# An Antibody on an Acidic Patch of CutA: A Study in Molecular Recognition

The surface covered by this antibody mixes greasy and aromatic patches with many acidic side chains. It belongs to the divalent-cation tolerance protein CutA from Actinomycetes. Structures and binding outcomes alike are computational predictions here; none was measured in a laboratory.

Target sequence: MTAENVVVTTTTDSEDAARSLAAGAIEARLGACAQVLGPVTSVYRWEGAVQTEPEWRVEIKTTARRSEELTAHLLEHHTYDTPEVITTPITGGSPAYLSWLAEETR

Three parts of the target meet the binder: a helical face around Ala17, Ser20 and His77; strands bearing Tyr44, Trp46, Glu53 and Glu55; and loops that include Asp13, Ser14, Glu47 and Tyr80 to Thr82. The binder is an antibody Fv, with each chain numbered sequentially from its first residue.

Starting design: VH: QVQLVQSGAEVKKPGSSVKVSCKASGGSFRKNNISWVRQAPGQGLEWMGGIIPIYDIANYAQKFQGRVTITADESTSTAYMELSSLRSEDTAVYYCARSRKQRRPGRYSVWGKGTTVTVSS VL: QSVLTQPPSVSAAPGQKVTISCSGSSSNIGSYGVSWYQQLPGTAPKLLIYDNKPGSSGIPDRFSGSKSGTSATLGITGLQTGDEADYYCGTQDKSLYLGLVFGGGTKLTVL

Here is the predicted structure of the unmutated complex.
């Protein structure tokens, strides 16, 4: 399998919200697999002050072909005004997994 | 502009339940935090719980855990708060209030006018 | 009862200045922005100030907010009789999702 593959990552402020975003993306066939990681410690500047807060990270494996639609889906279902939704290339992996990833996001 | 319209006043007996509604108009409902805050006569504001409708995620103050249920109906843009096992101490004005869910917003920018619940024997 | 501590009452003459304090902890005021609510007699609370900014258009400049450490202050200058109300501070708390903790309220009397 040589199809271009990516991980789309977002974060939110509860495990239940993260699980909802993950499940929705998979149910819509916009991702093949999603992991919910957390809590993570987020450090960021917001409204003039540095914040330290727990968040939950969602990592969604998909194809480059579906990534724009997945990004739009996450933005539509996210509650933050300015959520993290970023795309990172998968530069390689086991052939069977990448083939399965492409098939499940076709 | 956003408005929150609450159901009317209620008189209840101890041990019964009350369900108060809060209809949002003039704005998005599904992504906002809708919270319930009560105020007993002559007393301060007390957060009871809140919900994010799009996720169907509710959370409650520990004091009310087990007695309060907060739900939302996206089709009617209406949140509900049901308080069971009512006591005379539950006599209060019950407000719904809205906060836009942002990275760290901590304010209620829109309030309903309140629903008076009187619990008397 | 209230997680945040406010004086129960303050008073001053028309035209004067008052401040209303709100004391909390590192888990709330020390970590999050503070909102102030004005409750006129017989009405619902209204967002007056969030941190150091007005809560909506139409809030007069004579209302101001600030915080330092685990304490916040609402300042009101040029007092008017229409400012008589209950004032509440509110903020998030690290132990609480989807809600605010409130001060016990301060009754302002303009004499």
């Amino acid at each position: 399998m040589t199809a271009e593959n990516v991980v789309v990552t977002t974060t939110t402020d509860s495990e239940d919200a993260a699980r909802s975003l993950a499940a929705g993306a998979i149910e819509a066939r916009l991702g093949a697999c999603a992991q919910v990681l957390g809590p993570v410690t987020s450090v960021y500047r917001w409204e003039g002050a540095v914040q330290t807060e727990p968040e939950w990270r969602v990592e969604i494996k998909t194809t480059a072909r579906r990534s724009e639609e997945l990004t739009a889906h996450l933005l539509e279902h996210h509650t933050y005004d300015t959520p993290e939704v970023i795309t990172t290339p998968i530069t390689g992996g086991s052939p069977a997994y990448l083939s399965w990833l492409a098939e499940e996001t076709r | 502009q956003v408005q929150l319209v609450q159901s009317g006043a209620e008189v209840k007996k101890p041990g019964s339940s009350v369900k108060v509604s809060c209809k949002a108009s003039g704005g998005s409902f599904r992504k906002n935090n809708i919270s319930w805050v009560r105020q007993a006569p002559g007393q301060g504001l007390e957060w009871m719980g809140g919900i994010i409708p799009i996720y169907d995620i509710a959370n409650y103050a520990q004091k009310f855990q087990g007695r309060v249920t907060i739900t939302a109906d996206e089709s009617t843009s209406t949140a509900y708060m049901e308080l069971s096992s009512l006591r005379s101490e539950d006599t209060a004005v019950y407000y719904c209030a809205r906060s836009r869910k942002q990275r760290r917003p901590g304010r209620y920018s829109v309030w309903g006018k309140g629903t008076t619940v009187t619990v008397s024997s | 009862q209230s997680v945040l501590t406010q004086p129960p009452s303050v008073s001053a003459a028309p035209g004067q200045k008052v401040t209303i304090s709100c004391s909390g902890s590192s888990s709330n005021i020390g970590s999050y922005g503070v909102s102030w609510y004005q409750q006129l007699p017989g009405t619902a609370p209204k967002l007056l100030i969030y941190d150091n900014k007005p809560g909506s258009s139409g809030i007069p400049d004579r209302f101001s907010g600030s915080k330092s450490g685990t304490s916040a202050t609402l300042g009101i200058t040029g007092l008017q009789t229409g400012d008589e109300a209950d004032y509440y501070c509110g903020t998030q708390d690290k132990s609480l999702y989807l809600g605010l903790v409130f001060g016990g309220g301060t009754k302002l009397t303009v004499l």

At the outset, VH supplied most of the contacts. Its CDR-H2 lay against the helical face, while the arginine-rich CDR-H3 reached the acidic strands and loops. VL added contacts near Asp13, Ser14 and Glu53. Each mutant below was compared with the best design so far.

## 1. VH Y55L + VH Q102I + VH R103M

In CDR-H2, Tyr55 packed on target Ala17, Ser20 and Thr79 and hydrogen-bonded to the backbone of His77 and Thr79. In CDR-H3, Gln102 packed on Asp81, while Arg103 packed on Tyr44, Trp46 and Tyr80 and formed a salt bridge with Glu55.

The mutant scored far below the starting design, which remained the best design so far. Its predicted pose was too uncertain to assign new contacts. One likely factor is that methionine has no charge to pair with Glu55, but the three mutations cannot be separated.

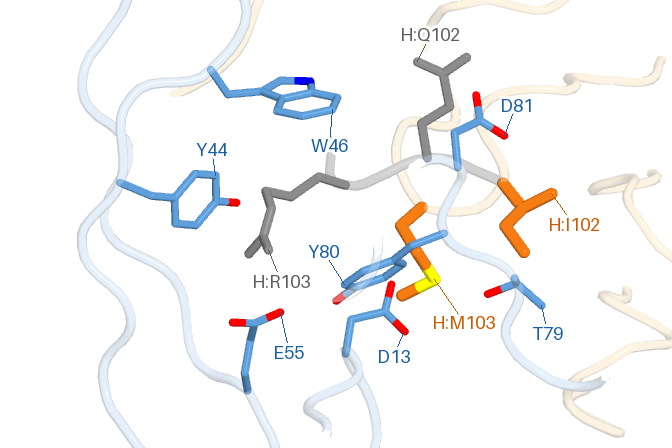
VH R103M and Q102I near target residues including Tyr44, Trp46, Glu55 and Asp81, with old side chains gray, new ones orange and target residues blue. Each close-up shows one of several predicted models, with close polar atoms joined by dashes; a bond that most other predictions lack is treated as absent in the text.

## 2. VH Y55H + VH P105H

Tyr55 was changed again, with the same contacts to the helical face and Thr79 at stake. Pro105, in CDR-H3, had no steady contact with the target.

This mutant came out ahead in the prediction by a plain margin, and both mutations were carried forward. His55 packed on Ala17, Ser20 and His77 and kept a hydrogen bond to the backbone of His77, but lost Thr79. His105 made no steady contact. The contacts do not explain the gain.

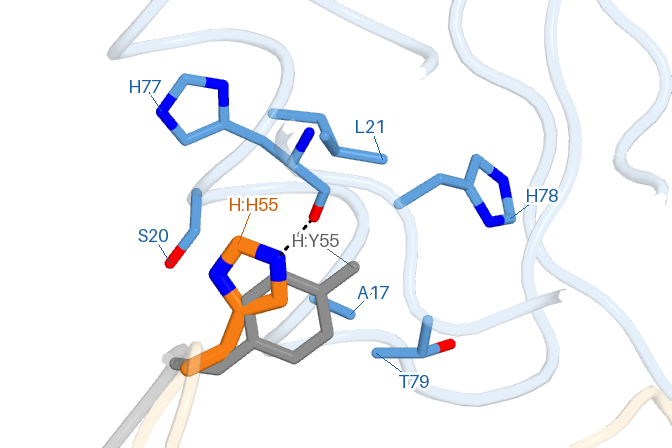
VH Y55H near target residues Ala17, Ser20, Leu21, His77, His78 and Thr79.

## 3. VH N33I + VH S99A + VL D51K

Asn33 in CDR-H1 and Ser99 in CDR-H3 had no steady target contact. Nor did VL Asp51, in CDR-L2, although in the starting design it had lain close to Glu47, which carries the same charge.

The combination was predicted to be beneficial, again plainly, and all three mutations were kept. VL Lys51 packed on Glu47, formed a salt bridge with it and hydrogen-bonded to its backbone. Ile33 and Ala99 still lacked steady contacts. Opposite charges probably favored Lys51, though its share of the gain was not isolated. Elsewhere, His105 now hydrogen-bonded to Tyr44.

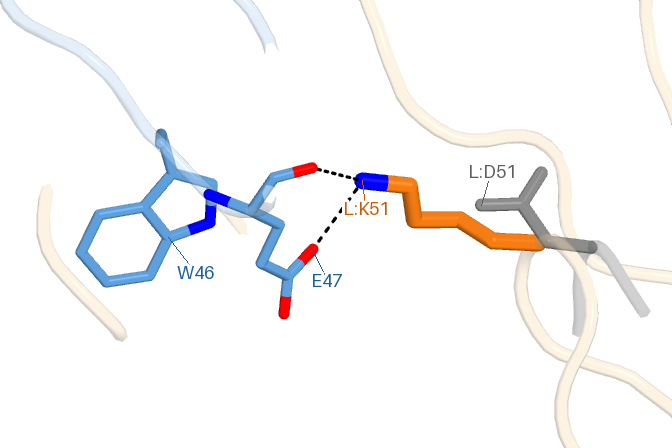
VL D51K near target residues Trp46 and Glu47.

## 4. VH I57V + VH K101M

Ile57, in CDR-H2, packed on Ala17. Lys101, in CDR-H3, formed a salt bridge with Asp13.

The prediction placed this mutant far behind, so the best design so far stood. Val57 packed on Asp16 instead of Ala17, and Met101 only grazed Thr79 and Tyr80. Neutral methionine cannot replace a lysine salt bridge, which probably contributed to the loss.

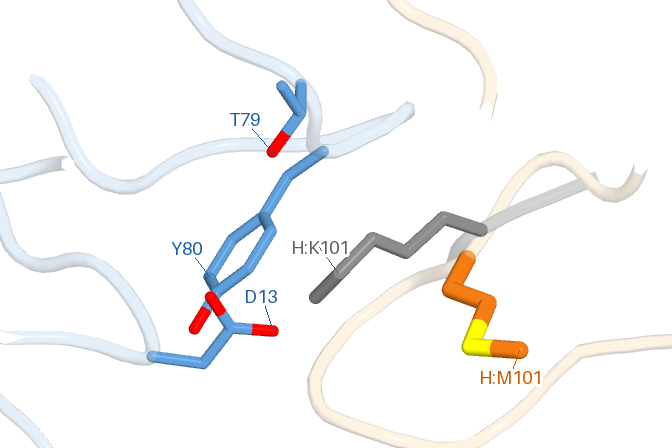
VH K101M near target residues Asp13, Thr79 and Tyr80.

## 5. VL G33S + VL Q92N

Both positions lie in VL loops, Gly33 in CDR-L1 and Gln92 in CDR-L3. Neither had a steady contact with the target.

The mutant scored far above the best design so far and replaced it, carrying both mutations forward. Ser33 hydrogen-bonded to Trp46 and Glu47; Asn92 still made no steady contact. The new hydroxyl group, which glycine lacks, is a plausible source of benefit, but the effect of Q92N remains unresolved. In VH, Ile33 now packed on Thr79, and Arg30 exchanged a salt bridge with Glu76 for a hydrogen bond to His77.

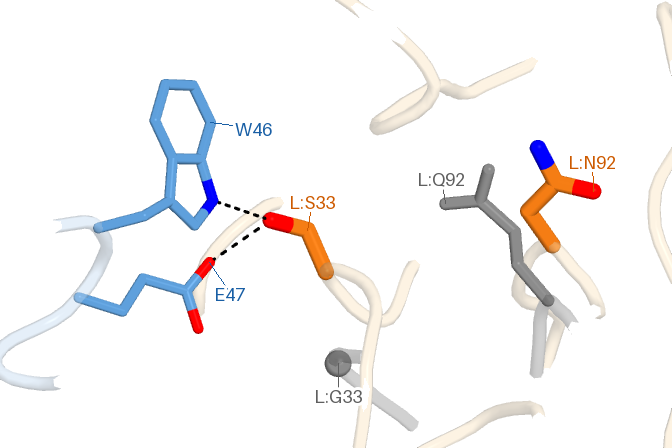
VL G33S and Q92N near target residues Trp46 and Glu47.

## 6. VH I57L + VH H105R

Ile57 now packed on both Asp16 and Ala17. His105 hydrogen-bonded to Tyr44 and Trp46 and packed on Trp46.

Together the mutations were predicted to be strongly deleterious, and neither was kept. Leu57 retained both packing contacts. Arg105 still packed on Trp46 and hydrogen-bonded to Tyr44, but lost its hydrogen bond to Trp46. Contacts of Arg30, Ile33 and Lys101 also disappeared. These changes only partly explain so large a drop.

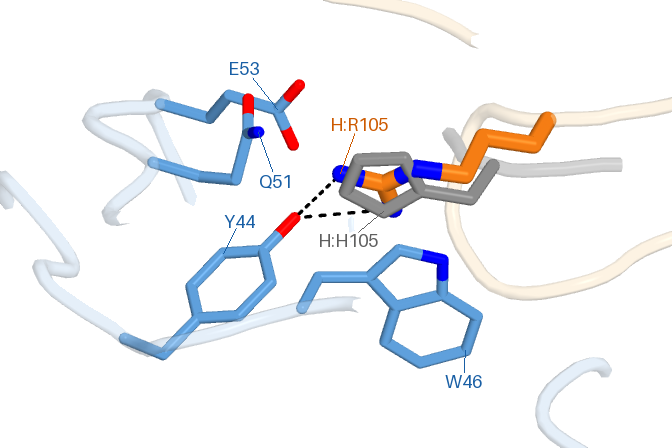
VH H105R near target residues Tyr44, Trp46, Gln51 and Glu53.

## 7. VH R100K + VH R104G + VL Y97E

In CDR-H3, Arg100 held a salt bridge with Asp81, while Arg104 packed on Asp13 and hydrogen-bonded to its backbone. VL Tyr97, in CDR-L3, packed on and hydrogen-bonded to Asp13 and Ser14.

The mutant came out far behind, leaving the best design so far unchanged. Lys100 preserved the salt bridge, but Gly104 had only a faint contact with Glu53. VL Glu97 kept its contacts with Ser14, lost those with Asp13 and sat close to Asp16. That meeting of like charges was probably unfavorable.

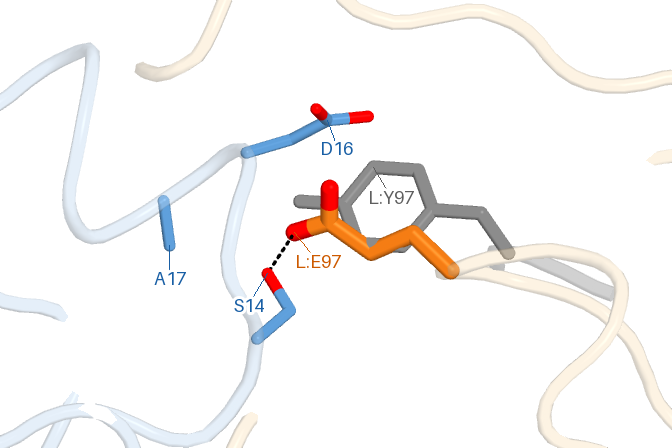
VL Y97E near target residues Ser14, Asp16 and Ala17.

## 8. VH I33L + VL S33G + VL Y97G

VH Ile33 packed on Thr79. VL Ser33 hydrogen-bonded to Trp46 and Glu47, and VL Tyr97 bridged Asp13 and Ser14 through packing and hydrogen bonds.

Its score fell far below that of the best design so far, and the mutations were dropped. None of the three new residues made a steady target contact. For the two VL positions, the likely reason is simple: glycine has no side chain with which to replace the lost hydroxyl or aromatic ring.

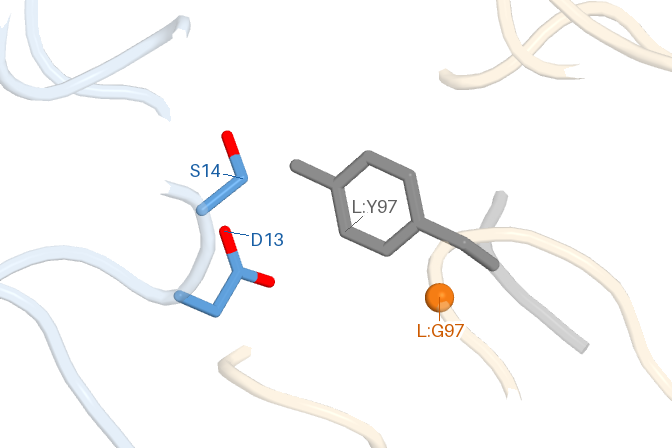
VL Y97G near target residues Asp13 and Ser14.

## 9. VH I52R + VH R104Q + VH R107Q

Ile52, in CDR-H2, made only slight contact with Thr79. In CDR-H3, Arg104 packed on Asp13 and hydrogen-bonded to its backbone, while Arg107 formed a salt bridge with Asp81.

A large predicted loss followed, and the best design so far was retained. Arg52 gained a salt bridge with Asp13 as well as packing and a hydrogen bond with Thr79. Gln104 moved to packing on Glu53, and Gln107 made no steady contact. The loss of positive charge opposite Asp81 may have outweighed the gains at position 52.

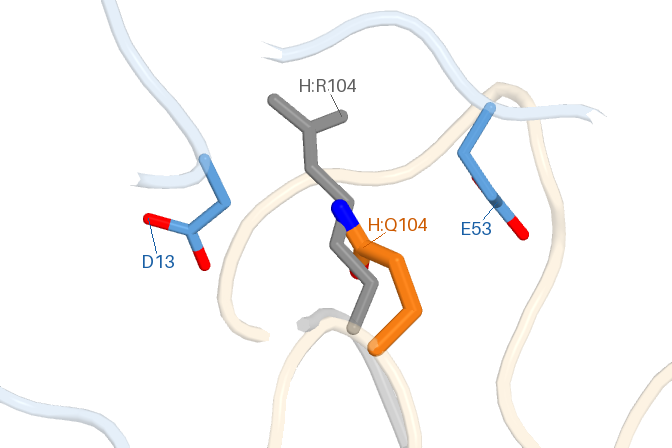
VH R104Q near target residues Asp13 and Glu53.

## 10. VH R104G + VL K51D + VL Y97S

Arg104 and VL Tyr97 both engaged Asp13, and Tyr97 also contacted Ser14. VL Lys51 packed on Trp46 and Glu47.

This mutant ranked far below the best design so far, which did not change. The predicted pose was not reliable enough to describe replacement contacts. Restoring a negative charge at VL position 51, near Glu47, was probably unhelpful, but the three effects remain tangled.

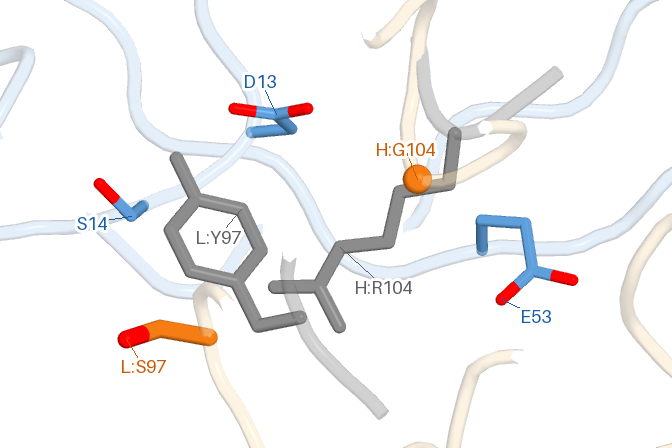
VL Y97S and VH R104G near target residues Asp13, Ser14 and Glu53.

## 11. VH R100V + VH Q102E

Arg100 formed its salt bridge with Asp81. Gln102 packed on Trp46, Tyr80 and Thr82, and hydrogen-bonded to the backbone of Asp81 and Thr82.

The pair scored plainly below the best design so far and was not adopted. Val100 packed on Asp81 without a salt bridge. Glu102 kept its packing but only the backbone hydrogen bond to Thr82, and Arg107 lost its own salt bridge with Asp81. Removing positive charge and adding negative charge beside Asp81 probably hurt.

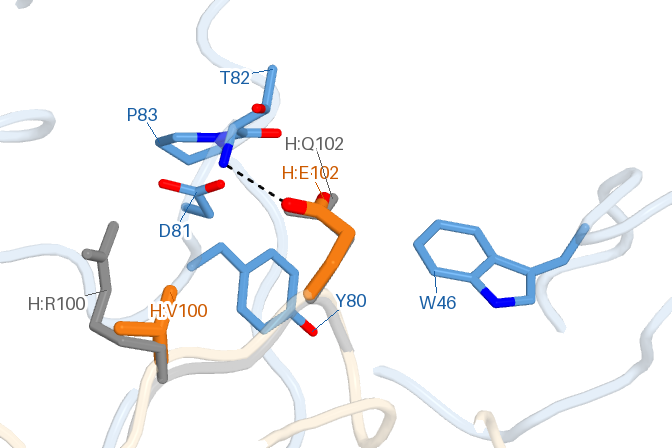
VH Q102E and R100V near target residues Trp46, Tyr80, Asp81, Thr82 and Pro83.

## 12. VH I33S + VL S31T + VL S33N

VH Ile33 packed on Thr79. In CDR-L1, VL Ser31 had a slight contact with Gln51, and VL Ser33 hydrogen-bonded to Trp46 and Glu47.

These mutations were jointly predicted to be highly deleterious, so none was carried forward. VH Ser33 made no steady contact. VL Thr31 gained a hydrogen bond from its backbone to Gln51, while VL Asn33 kept only the hydrogen bond to Glu47. At VH position 33, serine offers less nonpolar surface than isoleucine, a likely reason for the lost packing.

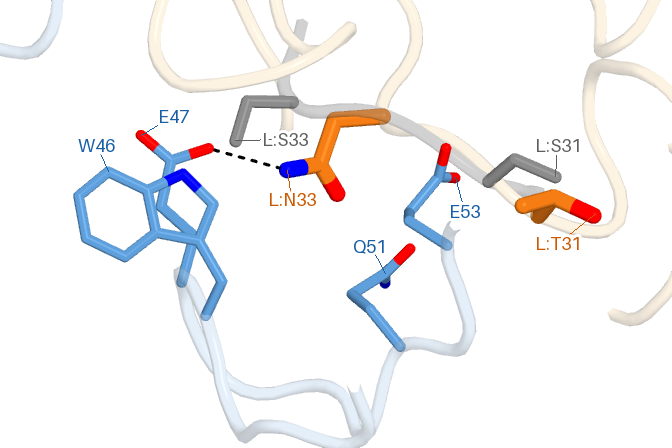
VL S33N and S31T near target residues Trp46, Glu47, Gln51 and Glu53.

## 13. VL S31P + VL K51Y

VL Ser31 grazed Gln51, and VL Lys51 packed on Trp46 and Glu47.

The mutant came out behind by a plain margin, and the best design so far stayed in place. Pro31 had slight contacts with Trp46, Gln51 and Glu53. Tyr51 still packed on Glu47 but no longer on Trp46. Tyrosine lacks the positive charge that suits lysine to a site beside Glu47, which may account for part of the loss.

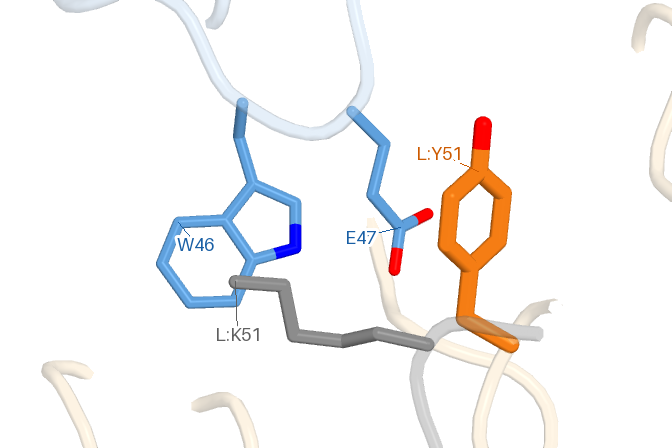
VL K51Y near target residues Trp46 and Glu47.

## 14. VH H105P + VL K51D

His105 packed on Trp46 and hydrogen-bonded to Tyr44 and Trp46; VL Lys51 packed on Trp46 and Glu47. Both mutations restored residues of the starting design.

The prediction fell sharply, and the reversions were rejected. Neither Pro105 nor VL Asp51 made a steady target contact. Proline's side chain cannot replace histidine's hydrogen bonds, a likely contributor, but the pair does not show which reversion cost more.

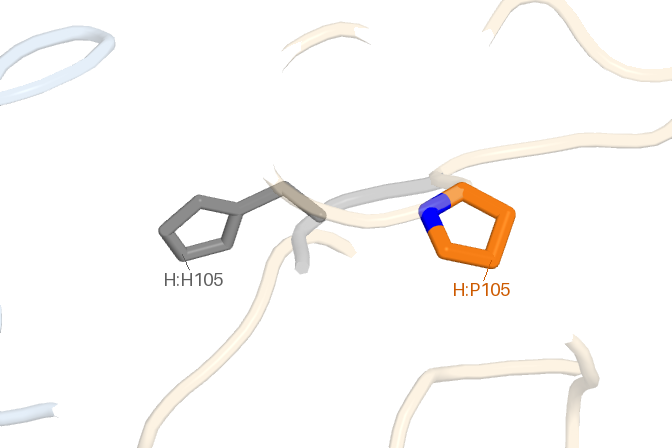
VH H105P, with no target residue close enough to be drawn.

## 15. VH I33Y + VH H105F + VH R107S

Ile33 packed on Thr79, His105 engaged Tyr44 and Trp46, and Arg107 formed a salt bridge with Asp81.

The mutant landed far below the best design so far, which again remained unchanged. Tyr33 only skimmed Asp13 and Thr79, while Phe105 and Ser107 had no steady contacts. Phenylalanine keeps an aromatic ring but cannot hydrogen-bond through its side chain, suggesting that aromaticity alone was not enough at position 105.

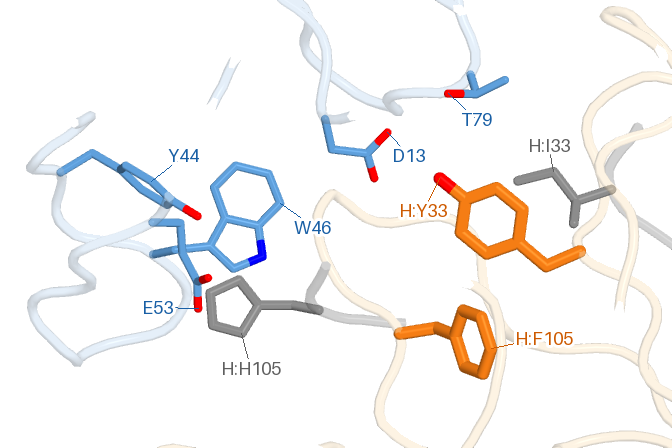
VH H105F and I33Y near target residues Asp13, Tyr44, Trp46, Glu53 and Thr79.

## 16. VH R100K + VL S33H + VL Y50N

Arg100 formed a salt bridge with Asp81, and VL Ser33 hydrogen-bonded to Trp46 and Glu47. VL Tyr50, a framework residue, lightly touched Trp46.

The combined change was predicted to be severely deleterious and was discarded. Lys100 barely contacted Asp81, VL His33 packed on Glu47 without the former hydrogen bonds, and VL Asn50 had no steady contact. The larger histidine side chain may have fitted less well than serine.

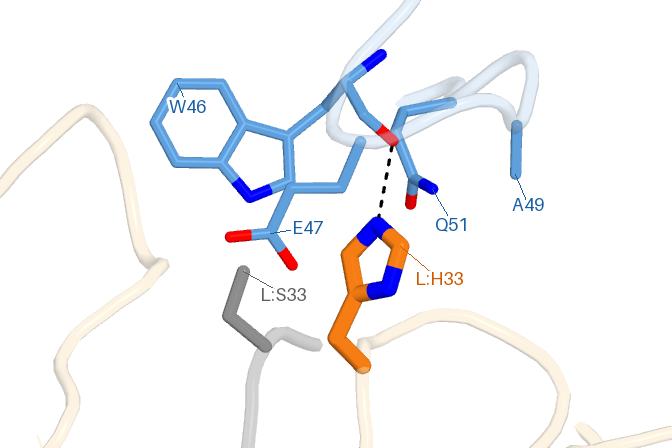
VL S33H near target residues Trp46, Glu47, Ala49 and Gln51.

## 17. VH H105I + VH R107N

His105 packed on Trp46 and hydrogen-bonded to Tyr44 and Trp46. Arg107 held a salt bridge with Asp81.

This mutant, too, scored far below the best design so far and was set aside. Neither Ile105 nor Asn107 made a steady contact. The likely reason is a double loss: isoleucine cannot hydrogen-bond through its side chain, and asparagine has no charge to pair with Asp81.

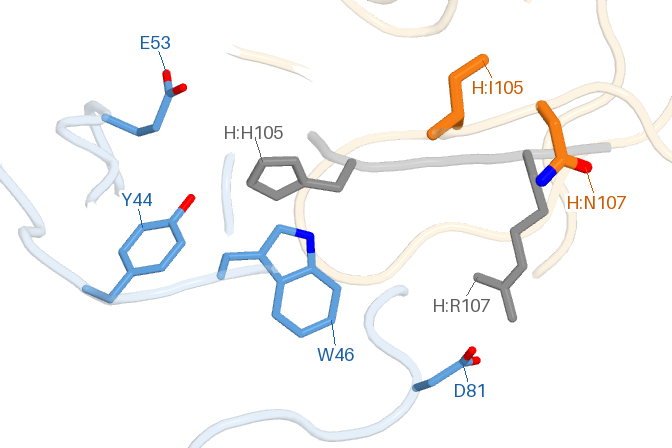
VH H105I and R107N near target residues Tyr44, Trp46, Glu53 and Asp81.

## The overall best design

The overall best was the mutant from the fifth trial. It combined VH N33I + Y55H + S99A + P105H with VL G33S + D51K + Q92N, and was predicted to bind far better than the starting design.

Final design: VH: QVQLVQSGAEVKKPGSSVKVSCKASGGSFRKNIISWVRQAPGQGLEWMGGIIPIHDIANYAQKFQGRVTITADESTSTAYMELSSLRSEDTAVYYCARARKQRRHGRYSVWGKGTTVTVSS VL: QSVLTQPPSVSAAPGQKVTISCSGSSSNIGSYSVSWYQQLPGTAPKLLIYKNKPGSSGIPDRFSGSKSGTSATLGITGLQTGDEADYYCGTNDKSLYLGLVFGGGTKLTVL

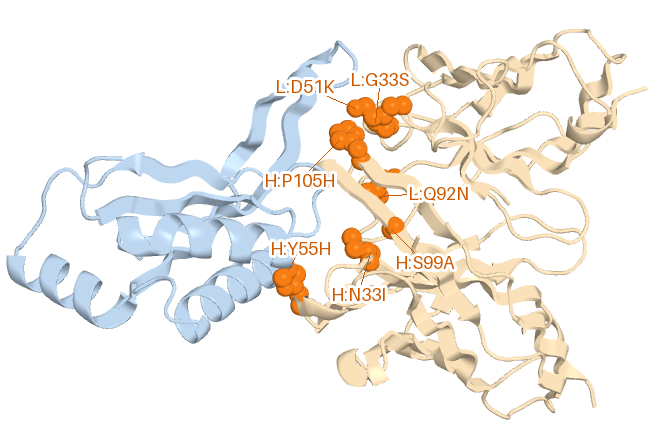
The whole final complex, with the target pale blue, the binder pale orange and the side chains that differ from the start shown as orange spheres.

## What this target wants from a binder

The predictions favor positive charge where the target is acidic. In VH CDR-H3, Arg100 and Arg107 faced Asp81, Lys101 faced Asp13, and Arg103 faced Glu55. Arg104 instead held Asp13 through packing and a backbone hydrogen bond. Every replacement tried at these positions belonged to a losing mutant. Even lysine at position 100 did so twice, so charge alone may not suffice there.

Between these arginines, the predictions favor a side chain at VH 105 that can both pack on Trp46 and hydrogen-bond, as histidine did. Arginine, proline, phenylalanine and isoleucine all appeared in losing combinations. Gln102 suited the neighboring stretch from Tyr80 to Thr82, where glutamate looked less promising.

Against the helical face and Thr79, the favored residues were His55, Ile57 and Ile33 of VH. Valine and leucine at position 57, and leucine, serine and tyrosine at position 33, all came with losses, although leucine at 57 kept its contacts.

On VL, the predictions favor lysine at position 51 beside Glu47, a small hydroxyl-bearing serine at position 33, and tyrosine at position 97 against Asp13 and Ser14. What to avoid follows: negative charge near the target's acidic residues, and glycine where a side chain makes the contact.

These lessons carry a shared doubt. Every mutant changed at least two positions, so no single mutation's effect was isolated, and the roles of VH Ala99 and VL Asn92, which made no steady contact, remain open.